Interviewer: The target is a BON domain-containing protein from a Planctomycetales bacterium.

Target sequence: MPALLNPNAPLLLNEVVNDLLQTSQDLQVRQVHCQTSGSELVLRGCVASFDTKQLAQHIATAACGMRQISNEIVVLPG

Starting nanobody, numbered sequentially along the chain: QVQLQESGGGLVQPGGSLRLSCAASGFTVSDKAMGWFRQAPGKEREFVAASISGLGYTNYADSVKGRFTISTDNAKNTVYLQMNSLNSGDTAVYYCAAPKESIRSLRSVGSYDYWGQGTQVTVSS

In silico complex, binder last:
Amino acid sequence: MPALLNPNAPLLLNEVVNDLLQTSQDLQVRQVHCQTSGSELVLRGCVASFDTKQLAQHIATAACGMRQISNEIVVLPG
Amino acid sequence: QVQLQESGGGLVQPGGSLRLSCAASGFTVSDKAMGWFRQAPGKEREFVAASISGLGYTNYADSVKGRFTISTDNAKNTVYLQMNSLNSGDTAVYYCAAPKESIRSLRSVGSYDYWGQGTQVTVSS
Repeated sequence: MPALLNPNAPLLLNEVVNDLLQTSQDLQVRQVHCQTSGSELVLRGCVASFDTKQLAQHIATAACGMRQISNEIVVLPG
Repeated sequence: QVQLQESGGGLVQPGGSLRLSCAASGFTVSDKAMGWFRQAPGKEREFVAASISGLGYTNYADSVKGRFTISTDNAKNTVYLQMNSLNSGDTAVYYCAAPKESIRSLRSVGSYDYWGQGTQVTVSS
């Protein structure tokens, strides 16, 4: 994603990441959400496996380019 | 005051094309998510397309992918929906929408606060 000089860029990028998560084929990824925290984006939610946590992070990273992402998704195996 | 005005609807033959316009005032279209929705008689309003033009991002309902294209003219503060290969299932009133603030779901009607009056698209059999 190209960098924006718009002061709303973190919020717009957050909306892109959420749309990508919500349209994923993985049902648990669809329950993950992205939030802004200062200058970074934070992934939150609960998934059953580390692979699913990593998939969600991969989706967010692909959309964010150089913007920092904190992955706070909790893994609760079931 | 935020206003959205759709135009460009009409009667078209199957396989034909139309281009809808959504002229916006009271905000800059590249600063917000913008959505297109449609409502056929007796049905609920359904998602068609959305963009975050400030980031060059678009997404589409599966039923219109490859046939419809959302775009923006920043100088005119206008969002377009180019509709190609139209069929009878595309007959509906089409609405342009924008949120007041940021949104979490581009595809949800409830995420949008401002709506135009709608423009009728009719695909004749």

Designer: Every structure and verdict on binding here is a prediction from a modeled interface, not a measurement.

Interviewer: The first candidate is E101G, in the binder's CDR3. What does that glutamate touch?

Designer: Nothing consistently, and the candidate ranks level with the starting design, so the mutation is not kept. Glycine only grazes target E15. The acidic side chain seems dispensable.

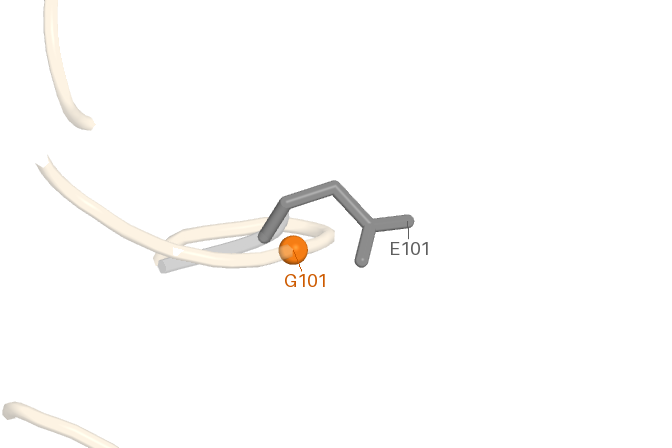
E101G, with no target residue near enough to draw; close-ups show old side chains in gray, new ones in orange and target residues in blue. Only one of the repeated predictions is pictured each time, with dashes for its possible hydrogen bonds; only those that persist from model to model count as bonds in the text.

Interviewer: What about A33V in CDR1, I52H and Y57F in CDR2, and G110F in CDR3?

Designer: A33 brushes target E15, and G110 has no steady partner. I52 rests on target L12, E15 and V16, while Y57 lies against M1, V16, D19 and L20 and hydrogen-bonds to D19. This candidate ranks far lower, with no reliable pose. Losing the tyrosine hydroxyl or putting polar histidine against hydrophobic residues could be responsible, but no mutation is isolated.

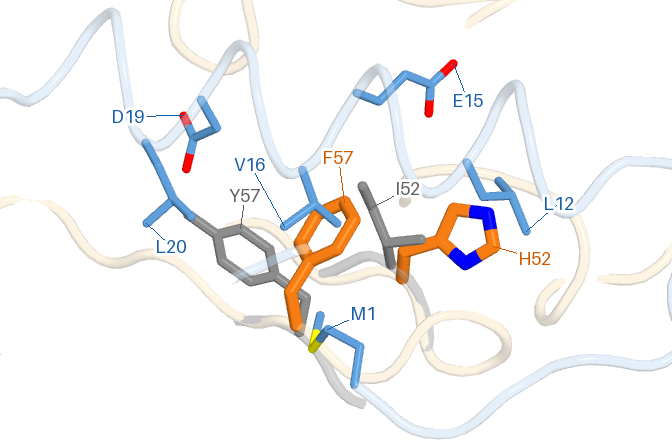
Y57F and I52H overlaid on the earlier pose, with target M1, L12, E15, V16, D19 and L20.

Interviewer: And N59S, in CDR2?

Designer: N59 hydrogen-bonds to target D19. The serine version is expected to be a stronger binder and becomes the current lead. It keeps that bond, while binder R104 loses its packing on target H33. A small hydroxyl may fit beside the aspartate more easily than an amide, though the contacts do not explain the gain.

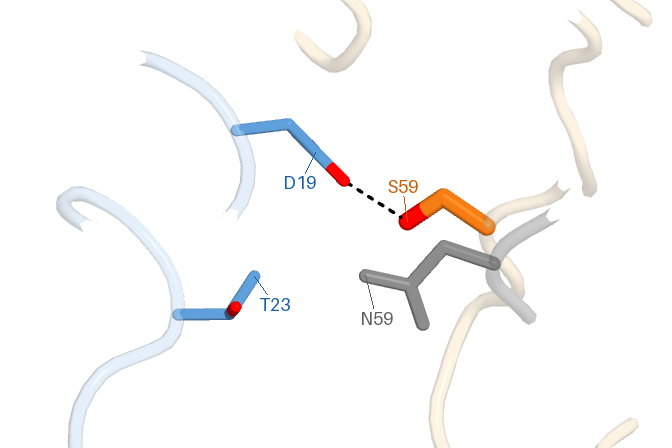
N59S with target D19 and T23.

Interviewer: What happens with A33G?

Designer: The alanine has only that faint contact with target E15. Replacing it is predicted to be harmful, so it stays. Glycine still grazes E15, and binder R104 regains target H33, so the contacts give no clear cause. Perhaps the methyl group helps support the binding loops.

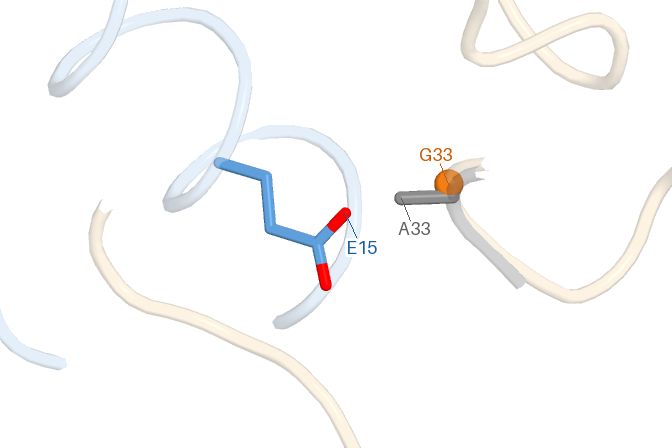
A33G with target E15.

Interviewer: How does G54S fare, in CDR2?

Designer: G54 skims target P2 and N6. The candidate ranks about the same as the current lead and is not adopted. Serine lightly touches target N6 and L12, and binder I52 loses its packing on target V16. There seems to be room for a small side chain, without a clear benefit.

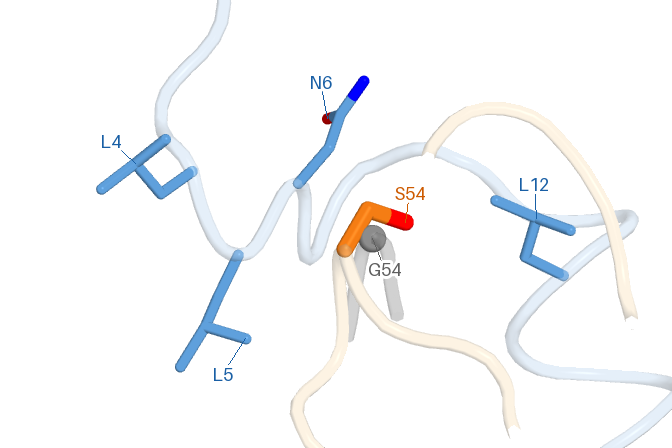
G54S with target L4, L5, N6 and L12.

Interviewer: Next is Y57W.

Designer: In the current lead, Y57 covers target V16, D19 and L20 and hydrogen-bonds to D19. Tryptophan is computed to be highly unfavorable, and the complex has no dependable pose. It is still aromatic, but its larger ring system may not fit, and it cannot put a donor where the hydroxyl sits.

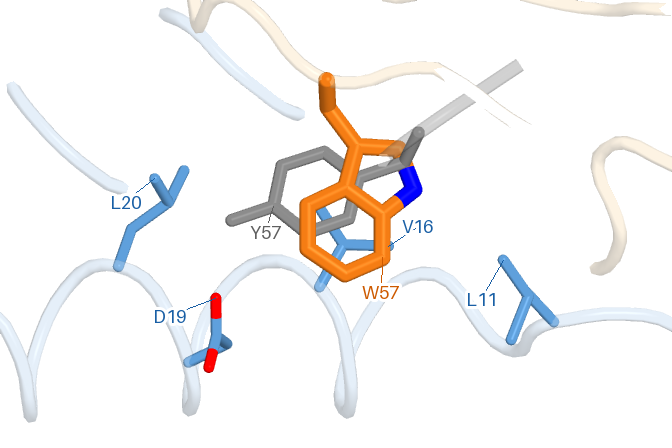
Y57W with target L11, V16, D19 and L20.

Interviewer: Suppose I52R and L55V in CDR2 come with R104Q and L106Y in CDR3.

Designer: I52 lies on target L12, E15 and V16, and L55 on L12 and L13. R104 just reaches target N18 and Q35, and L106 leans on D19. The set ranks much worse, leaving the binder's placement uncertain. Adding charge and shortening a leucine could spoil the hydrophobic patch around target L12, although the CDR3 mutations might matter as much.

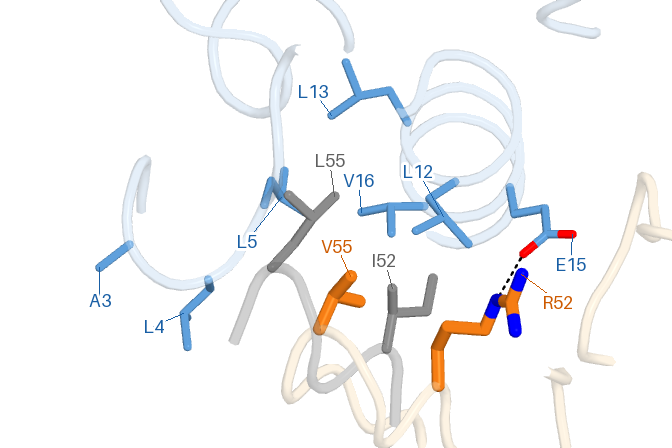
L55V and I52R with target A3, L4, L5, L12, L13, E15 and V16.

Interviewer: What does Y57L do?

Designer: It replaces the tyrosine that spans target V16, D19 and L20 and bonds to D19. The result is expected to be a far weaker binder, and no trustworthy pose emerges. Leucine is hydrophobic but has neither a flat ring nor a hydroxyl, so hydrophobicity alone appears insufficient.

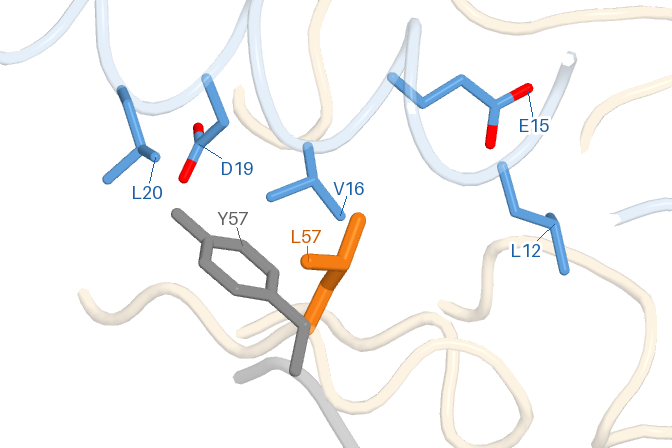
Y57L overlaid on the earlier pose, with target L12, E15, V16, D19 and L20.

Interviewer: And I103F, in CDR3?

Designer: I103 packs against target E15 and hydrogen-bonds to it through the backbone. Phenylalanine ranks lower, so the current lead stands. Both E15 contacts disappear, leaving glancing ones with target N14 and N18. The ring is probably too bulky to let the backbone settle against the glutamate.

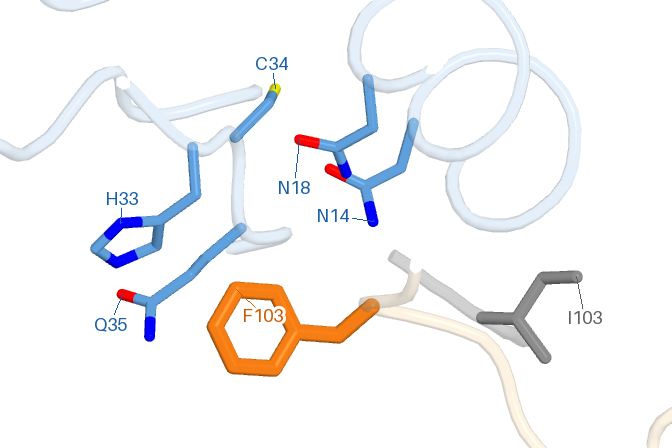
I103F, with the old binder laid onto the new pose, beside target N14, N18, H33, C34 and Q35.

Interviewer: Take G54S, E101G, I103V and L106I together.

Designer: G54 skims target P2 and N6, and E101 has no regular contact. I103 holds target E15 by packing and a backbone bond, and L106 rests on D19. The combination ranks higher, and all four mutations enter the current lead.

S54 now hydrogen-bonds to target N6, and G101 brushes E15. V103 and I106 preserve their predecessors' contacts. G54S and E101G each made little difference alone, so the gain may come from a neater fit of the branched CDR3 side chains, or from the mutations acting together.

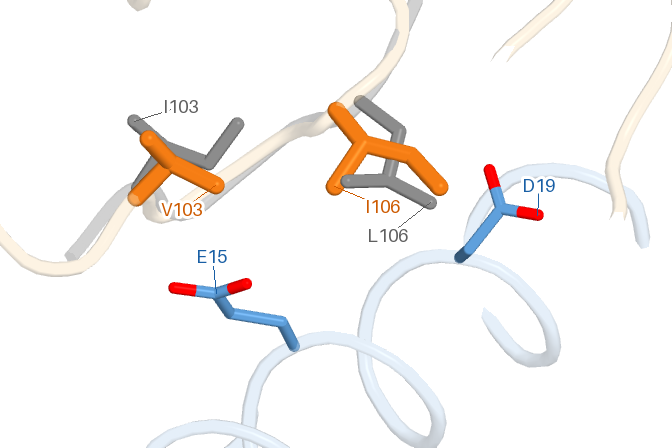
I103V and L106I with target E15 and D19.

Interviewer: How about K32S in CDR1, with S102Y, I106Y and R107H in CDR3?

Designer: K32 barely reaches target L12, S102 sits against L11, and I106 against D19. R107 packs on target D19 and T23 and forms a salt bridge with D19. These mutations are predicted to be very harmful, and no convincing pose remains. Histidine is shorter than arginine and mostly uncharged, so it would probably lose the salt bridge. The tyrosines might also crowd the interface, but the causes cannot be separated.

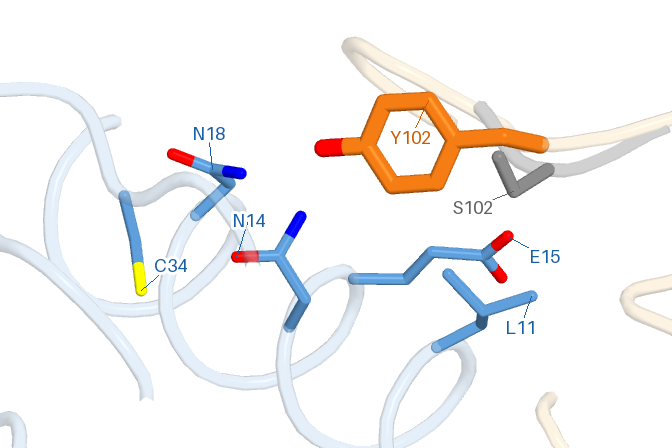
S102Y overlaid on the earlier pose, with target L11, N14, E15, N18 and C34.

Interviewer: What comes of A33V, I52Y, L55I and I106L?

Designer: A33 grazes target E15, I52 packs on L12 and E15, L55 on L12 and L13, and I106 on D19. The candidate ranks far below the current lead and cannot be placed confidently. Leucine at 106 was tolerated earlier, which points tentatively to the others. A ring at 52 or extra branching at 33 or 55 could upset the fit against the target helix.

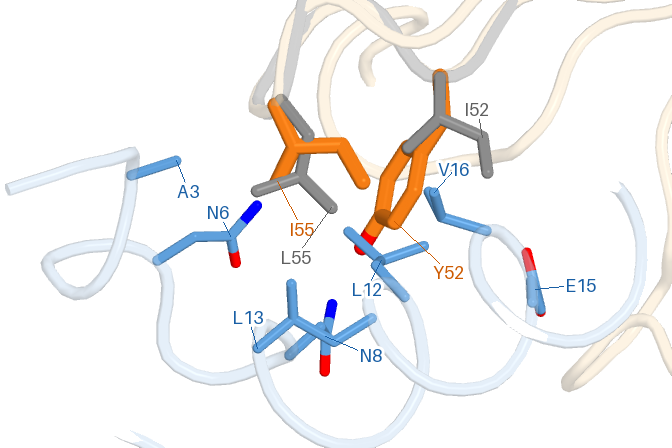
L55I and I52Y overlaid on the earlier pose, with target A3, N6, N8, L12, L13, E15 and V16.

Interviewer: Now consider I52Y, S54E, Y57F and V103I.

Designer: I52 meets target L12 and E15, and S54 hydrogen-bonds to N6. Y57 packs on target V16, D19 and L20 with its bond to D19, and V103 holds E15. The group is computed to be strongly unfavorable, with an unresolved pose. Isoleucine at 103 appears in earlier leads, so I suspect the CDR2 mutations, which add bulk and charge and remove the hydroxyl at 57. None is tested alone.

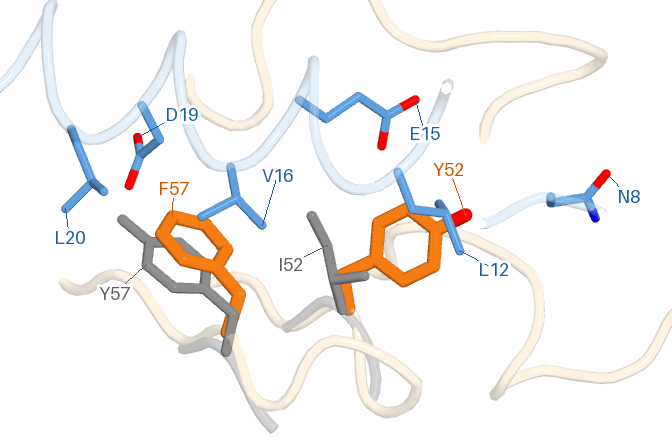
Y57F and I52Y overlaid on the earlier pose, with target N8, L12, E15, V16, D19 and L20.

Interviewer: What about S102F by itself?

Designer: The serine packs only against target L11. With phenylalanine the design is expected to be a stronger binder, and it takes over as the current lead. The ring reaches target N8, L11, L12 and E15, probably burying leucine surface that serine leaves exposed. So the earlier candidate containing S102Y was no evidence that this position rejects every aromatic residue.

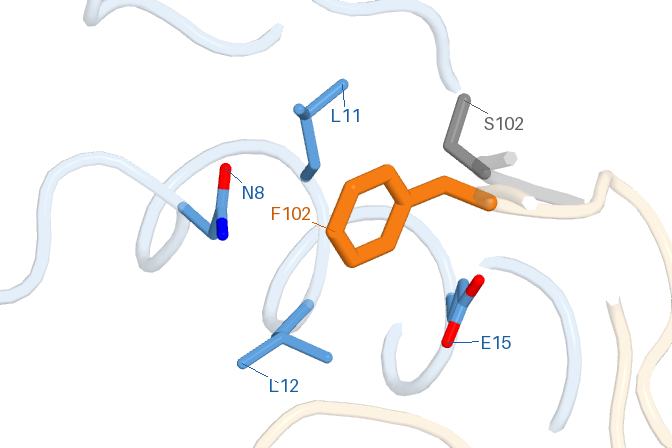
S102F with target N8, L11, L12 and E15.

Interviewer: And Y57L on this background?

Designer: Y57 still lies across target V16, D19 and L20, bonded to D19. Leucine again ranks far worse, without a credible pose. The extra packing from binder F102 apparently cannot make up for the tyrosine.

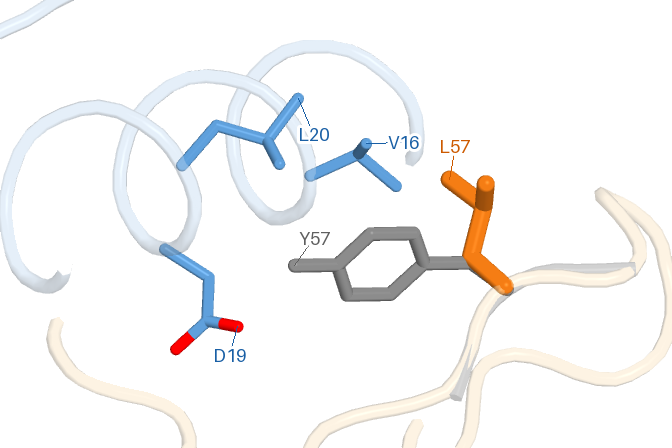
Y57L overlaid on the earlier pose, with target V16, D19 and L20.

Interviewer: Then there are D31I and A33K in CDR1, with R104E and S105N in CDR3.

Designer: D31 lightly touches target L12, and A33 does the same with E15. R104 packs on target H33, and S105 hydrogen-bonds to Q22. This candidate is expected to be a much weaker binder, and its pose is uncertain. Lysine may not fit in alanine's space, and R104E brings negative charge toward an already acidic helix. Either explanation is tentative, with so much changing at once.

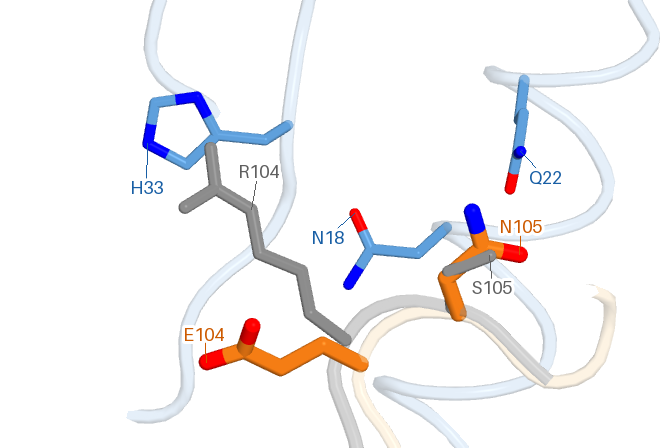
R104E and S105N overlaid on the earlier pose, with target N18, Q22 and H33.

Interviewer: What does Y57D give?

Designer: It removes the ring on target V16, D19 and L20, along with the hydrogen bond to D19. The mutation is predicted to be severely harmful, and no reliable pose is found. Aspartate offers little hydrophobic surface and would likely repel target D19. Taken with tryptophan and leucine, it suggests a need for both tyrosine's shape and its hydroxyl.

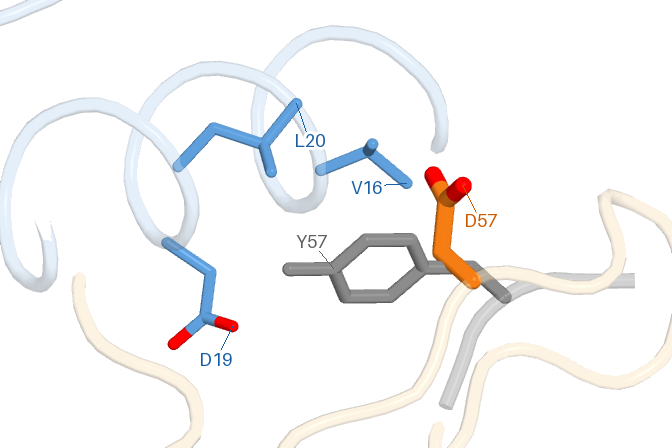
Y57D overlaid on the earlier pose, with target V16, D19 and L20.

Interviewer: Which design is best overall?

Designer: The one carrying G54S, N59S, E101G, S102F, I103V and L106I. It ranks far higher than the start, and its predicted interface is confident.

Final sequence: QVQLQESGGGLVQPGGSLRLSCAASGFTVSDKAMGWFRQAPGKEREFVAASISSLGYTSYADSVKGRFTISTDNAKNTVYLQMNSLNSGDTAVYYCAAPKGFVRSIRSVGSYDYWGQGTQVTVSS

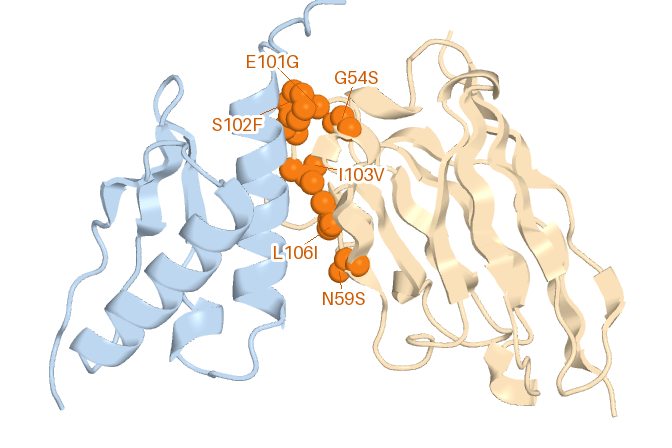
The whole final complex, with the target in pale blue, the binder in pale orange and side chains that differ from the start as orange spheres.

Interviewer: So what does this target want from a binder?

Designer: The predictions favor hydrophobic cover along its helical surface, through binder I52, L55 and F102 over target L11, L12, L13 and V16. They especially favor tyrosine at 57, packing on target V16 and L20 while bonding to D19. That aspartate also takes a hydrogen bond from binder S59 and a salt bridge from R107, with I106 packed alongside. A compact branched residue at 103 keeps the backbone bond to target E15, while binder S105 bonds to target Q22 and binder R104 rests on target H33.

The predictions argue against tryptophan, leucine or aspartate at 57, phenylalanine at 103 and glycine at 33. Large or charged replacements at 52 and 33 also look risky, though that evidence comes only from combined mutations.